Side-chain replacements in a minibinder against a Marinococcus DUF6884 domain-containing protein

The starting design was a helical minibinder of 92 residues, modelled with two helices resting on a DUF6884 domain-containing protein from Marinococcus. All structures and outcomes described here were computed, and none was measured.

Target: MKQLAIIPCGAKKAWDADPGLGPLPVKHVYQSTFHQLCRAYAEAFTDQWTVLSGKHGFMYPQERIDANYDVTFGKKQREEVSTEFCLQQWQTKQMGEYDQYVVLLGRKFNPLIARLLPMERTVFPLRDYRGMGYMQQALKQAVGNNRPLPGHAQEQL

Starting design: SSLLEMMSDEEMINFMIFVEEAGRDPEGPRNALREVGFSDEEIDDLFELMKEVQDEMAEHDDYEELAEKLSRKHPEKLEKLIEAFKRVAERQ

Predicted structure:
Amino acid sequence: MKQLAIIPCGAKKAWDADPGLGPLPVKHVYQSTFHQLCRAYAEAFTDQWTVLSGKHGFMYPQERIDANYDVTFGKKQREEVSTEFCLQQWQTKQMGEYDQYVVLLGRKFNPLIARLLPMERTVFPLRDYRGMGYMQQALKQAVGNNRPLPGHAQEQL
Amino acid sequence: SSLLEMMSDEEMINFMIFVEEAGRDPEGPRNALREVGFSDEEIDDLFELMKEVQDEMAEHDDYEELAEKLSRKHPEKLEKLIEAFKRVAERQ
Repeated sequence: MKQLAIIPCGAKKAWDADPGLGPLPVKHVYQSTFHQLCRAYAEAFTDQWTVLSGKHGFMYPQERIDANYDVTFGKKQREEVSTEFCLQQWQTKQMGEYDQYVVLLGRKFNPLIARLLPMERTVFPLRDYRGMGYMQQALKQAVGNNRPLPGHAQEQL
Repeated sequence: SSLLEMMSDEEMINFMIFVEEAGRDPEGPRNALREVGFSDEEIDDLFELMKEVQDEMAEHDDYEELAEKLSRKHPEKLEKLIEAFKRVAERQ
């Protein structure tokens, strides 16, 4: 089973602390705790991950971002990518080649994800946790115990 | 004075859970605050801030951004809330 995780960006980026860094691979850009916990989970229990960026759409860990940005989905910002752009990335980035998609985004992204991903092959391991505290605790415990969250292994019934 | 400077990542997770539980079942957190010496008036003030934190947590996934916003809006109240949380956490 080949799995792709979709993880959050977060507002804090490497350029915030060091503006002179120049272009960076995605895996070095995002510094927020929620991103780092989701990334650790994805690296432990899936085969690959992307972020879903308001400015860049889906981005794999090795892809590069040229400069800092402050664009968030749902705020109707001038530089915010369209749903059509994200759908085109599916083709251009071969995102359809995975057997399962593991979404580690906050619940507010569920409507957007339903438009972008094949929902019959998509799981939401964080969906039953009430808020960011419980979600982050669950991620930390899953990695620390080397055991994926219950909702990750969507029933094969 | 920022929330991020006052707490480790683990403390931050436990703080967020404490605030979430205060919204879901306030009797336990109120009693915990009484046991560490806060008056009913002080507890009411702390709960007023925690309600604002709960509302902001519902709209953000990124607690670093939330922490920065609250540190600007309520620096003195936030410091008191963090002290209160730490005293409760130390008691077990």

On binder helix 1, I13, M16, I17, E20 and E21 lay along the target's G131–Q137 stretch, flanked by E10 at target K140 and R24 at target R130. On helix 4, binder residues D61 to E65 met a patch that included target A11, S32, T33 and F34. The starting design served as the initial running best.

1. R24→Y/E64→N replaced an arginine lying against the like-charged target R130 and a glutamate that touched target S32 and hydrogen-bonded to T33. Predicted binding was weaker. Y24 stayed against R130, while N64 kept the bond to the T33 backbone but not the one to its side chain. The shorter reach of asparagine may have mattered, although the two replacements were not separated.

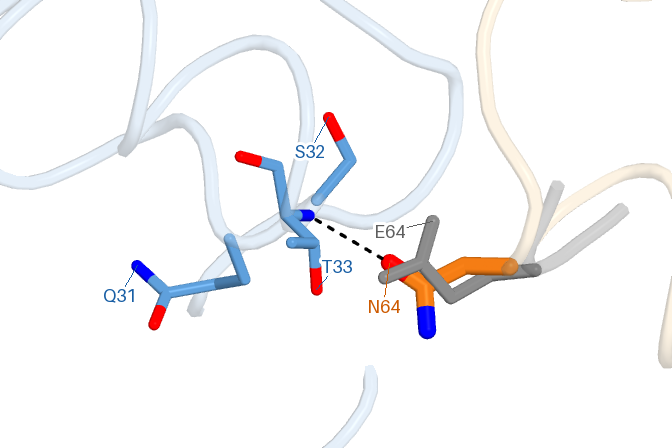
E64→N beside target Q31, S32 and T33, with the old side chain gray, the new one orange and target residues blue. In every panel, a dashed line is a polar contact in that particular model; only those that persist from model to model count as bonds in the text.

2. I17→L changed a side chain packed against target G133, Y134 and Q137. The variant was predicted to bind much more weakly. Leucine touched the same residues, and binder E20 and R24 even gained hydrogen bonds to Y134, so the contacts did not explain the loss. The site may favor the branching of isoleucine close to the backbone.

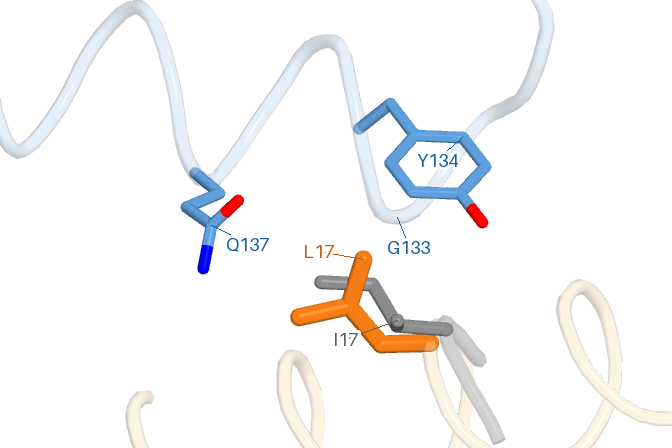
I17→L with target G133, Y134 and Q137.

3. D62→S/Y63→S altered neighbors on helix 4. D62 had touched target G10 and bonded to the A11 backbone, while Y63 had bonded to T33 and packed against T33 and Q136. The result was weaker predicted binding. Both serines only grazed the target and were probably too short to replace those interactions.

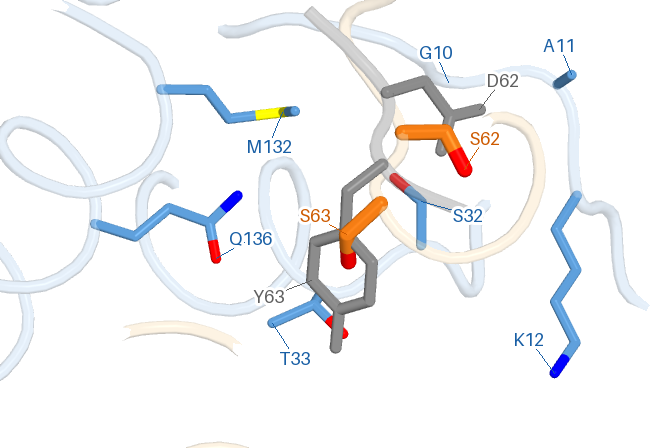
D62→S/Y63→S near target G10, A11, K12, S32, T33, M132 and Q136.

4. E10→K/I17→Y reversed the charge that paired with target K140 and enlarged the residue lying on target G133, Y134 and Q137. Predicted binding was far weaker, and the binder could not be placed reliably. Repulsion between lysines and crowding by the ring were both plausible causes, but neither was isolated.

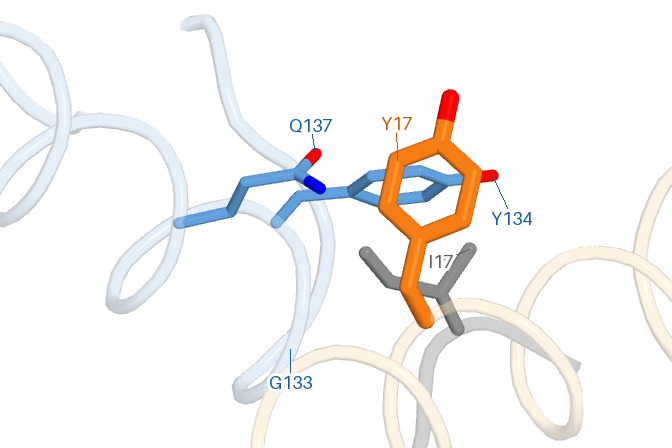
I17→Y with target G133, Y134 and Q137.

5. E64→M put a nonpolar side chain in place of the glutamate at target S32 and T33. Predicted binding weakened sharply. M64 made no lasting contact with the target, presumably because methionine lacks the oxygens that had accepted hydrogen bonds from T33.

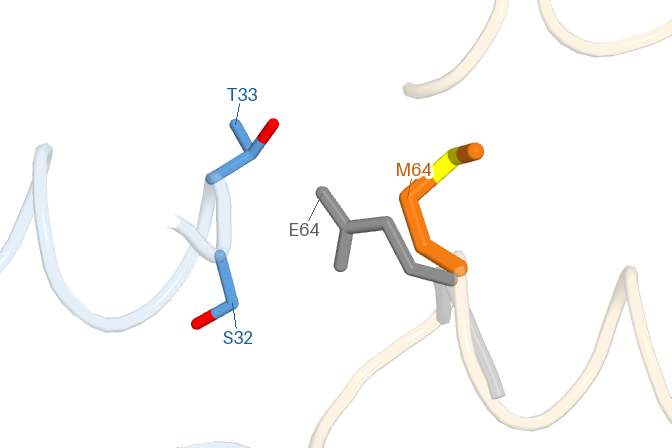
E64→M beside target S32 and T33.

6. M16→N exchanged the methionine resting on target M132 and G133 for a short amide. Much weaker binding was predicted. N16 merely brushed target G133 and Q136, which suggested that a long, flexible, nonpolar side chain was needed to cover M132.

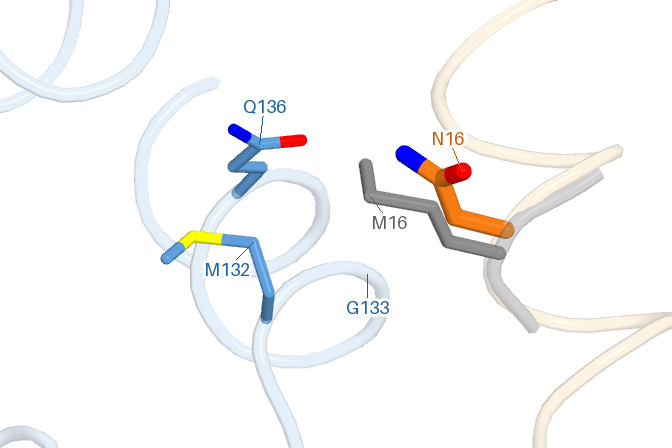
M16→N with target M132, G133 and Q136.

7. E64→S shortened the residue that touched target S32 and bonded to T33. This variant had weaker predicted binding. Serine only skimmed S32 and lost the bonds to T33. It cost less than methionine had, suggesting that polarity was useful here but did not make up for the reach and charge of glutamate.

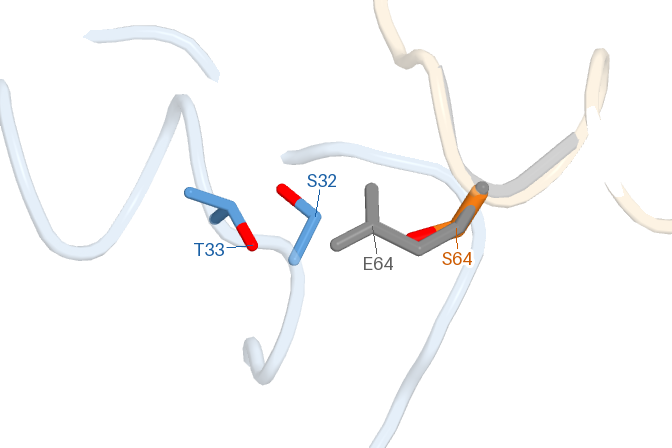
E64→S beside target S32 and T33.

8. Y63→H substituted a smaller ring for the tyrosine that contacted target T33 and Q136. Predicted binding was stronger, and the variant became the running best. H63 gave up the hydrogen bond to T33 but packed against T33 and M132 and bonded to Q136. A compact polar ring apparently suited this partly polar, partly hydrophobic spot.

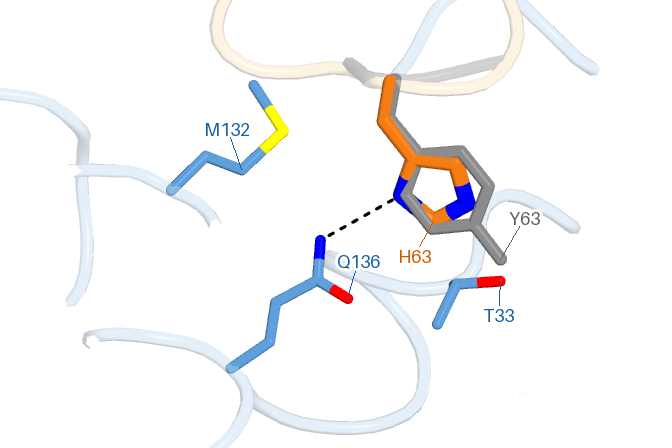
Y63→H with target T33, M132 and Q136.

9. M16→N/I17→L changed the adjacent residues covering target M132, G133, Y134 and Q137. Against the new running best, predicted binding was much weaker. L17 kept its neighbors and N16 bonded to target Q136, but the packing on M132 was gone, and binder E21 lost hold of target Y134. New contacts from binder D9 and I13 evidently did not compensate. Each replacement had also been costly alone.

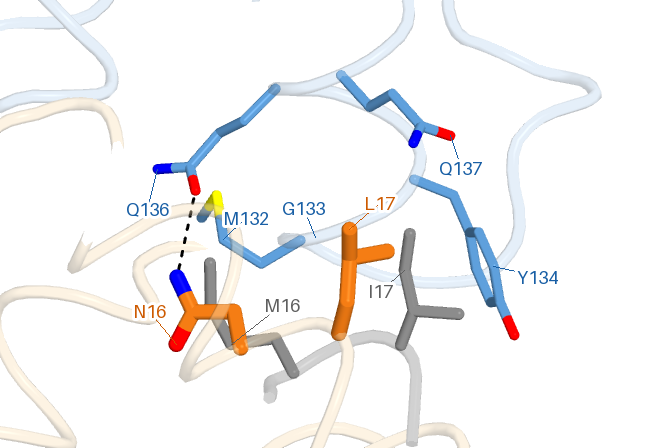
M16→N/I17→L with target M132, G133, Y134, Q136 and Q137.

10. M57→E/H60→E introduced acids at a loop position that by now had no steady target contact and at a helix 4 position that only grazed target M132. Predicted binding became much stronger, and both replacements joined H63 in the running best. The pose shifted. E60 hydrogen-bonded to target S32, Q136 and the F34 backbone and packed against T33, F34 and M132, whereas E57 lightly touched R107 and K108. Binder E59 and E64 gained salt bridges to target K108 and K12, respectively, and binder E20 left the M132 and G133 backbone for R130. A carboxylate among hydrogen-bond donors made E60 the likelier contributor, but neither replacement was tried alone.

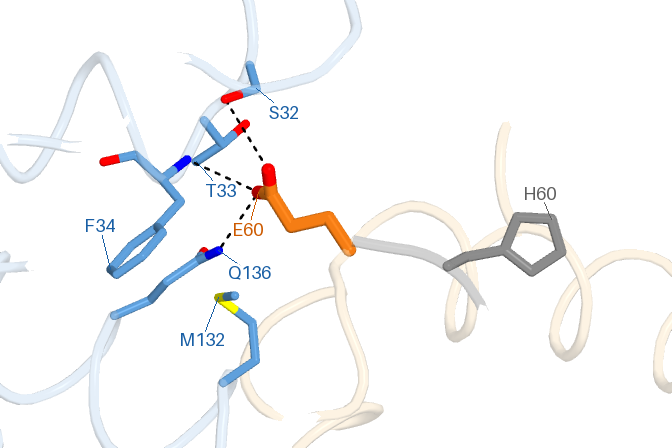
H60→E with target S32, T33, F34, M132 and Q136, the old binder laid onto the new pose.

11. M16→N was applied in the shifted pose, where methionine still lay on target M132 and G133. The prediction was for far weaker binding. N16 touched G133 and bonded to Q136 but did not cover M132, again suggesting that a hydrogen bond could not substitute for that nonpolar contact.

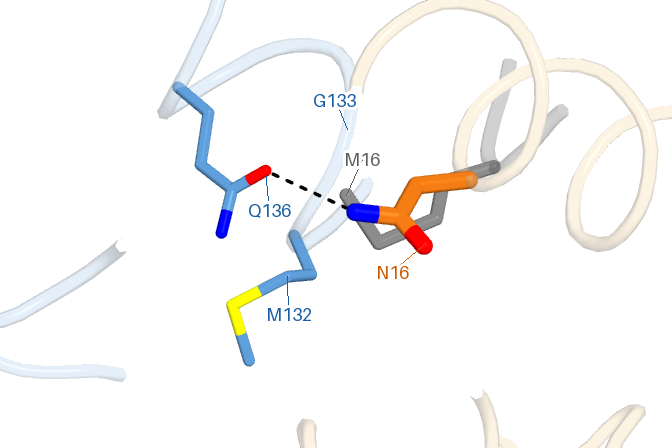
M16→N with target M132, G133 and Q136.

12. H63→Y restored the original residue at a position that now only brushed target M132. Predicted binding was essentially unchanged, and H63 was retained. Tyrosine made the same marginal contact. The earlier advantage of histidine had probably faded once E60 took over its partners T33, M132 and Q136.

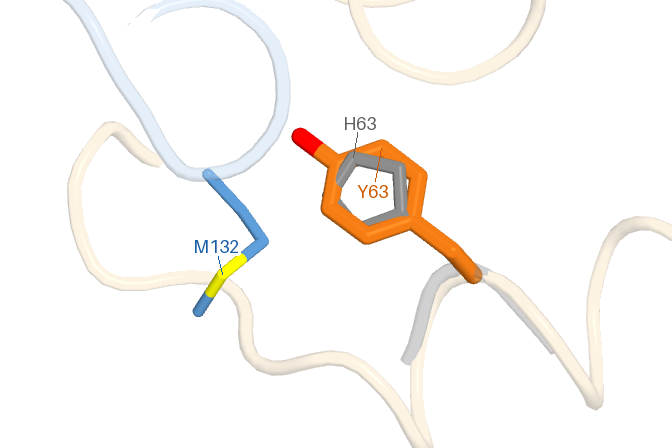
H63→Y beside target M132.

13. H63→Y/A67→L changed the histidine grazing target M132 together with an alanine that had no steady target contact. Predicted binding stayed about the same, and neither replacement was kept. Y63 settled against M132 without evident benefit, and L67 remained outside the interface.

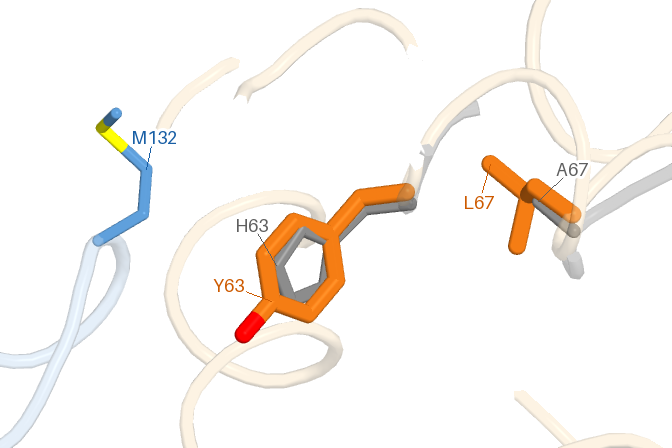
H63→Y/A67→L with target M132.

14. K80→L replaced a helix 5 lysine that did not engage the target. There was no appreciable change in predicted binding, and the running best stood. Leucine made no contact either, as expected for a position away from the interface.

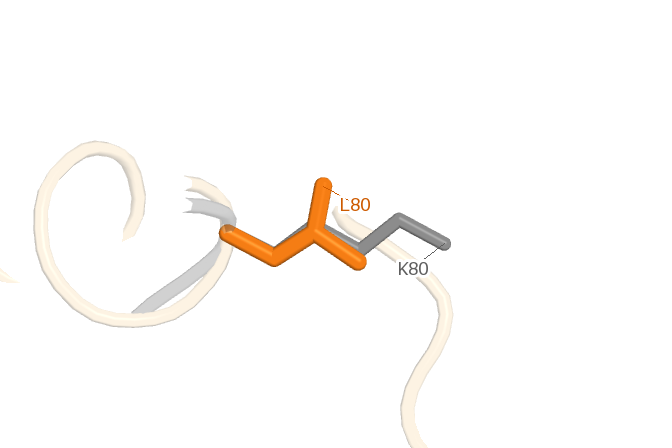
K80→L, with no target residue close enough to be drawn.

15. I17→A trimmed the side chain packed against target G133, Y134 and Q137. Predicted binding was much weaker. Alanine reached only G133, and binder E20 and R24 drew away from target R130. Together with the leucine result, this suggested that both the bulk and the shape of isoleucine mattered.

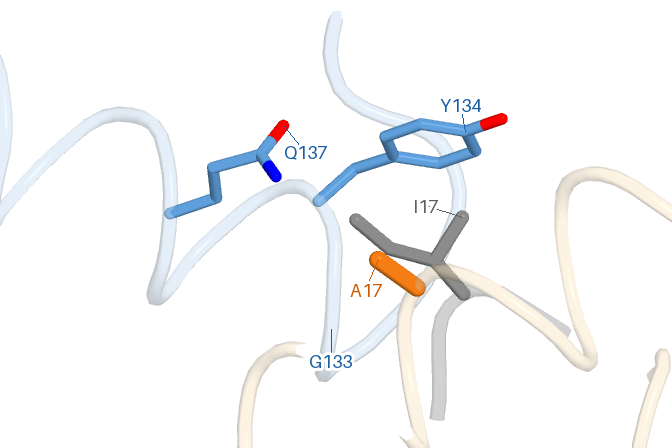
I17→A with target G133, Y134 and Q137.

The best design was variant 10, which carried M57→E/H60→E/Y63→H. Its interface was modelled with confidence, and its predicted binding was much stronger than that of the starting design.

Final design: SSLLEMMSDEEMINFMIFVEEAGRDPEGPRNALREVGFSDEEIDDLFELMKEVQDEEAEEDDHEELAEKLSRKHPEKLEKLIEAFKRVAERQ

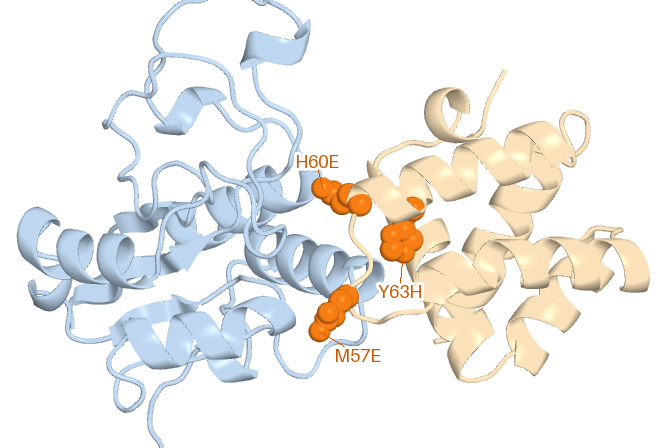
The final complex, with the target pale blue, the binder pale orange and the side chains that differ from the start as orange spheres.

The predictions favored a binder with a closely fitted nonpolar face on helix 1: methionine at 16 over target M132 and G133, and isoleucine at 17 against G133, Y134 and Q137. Binder I13, E20 and E21 supported this face but were not varied. They also favored an acidic second patch, with E60 among target S32, T33, F34 and Q136, and E56, E59 and E64 paired with target R107, K108 and K12, respectively. Of these acids, only E64 was varied alone, and only before the pose shifted. In the final pose, position 63 accepted either histidine or tyrosine, and leucine at 67 or 80 offered no evident gain. The replacements to avoid, according to the predictions, were a short polar residue at 16, a smaller or differently branched one at 17, and a shortened or, especially, nonpolar one at 64.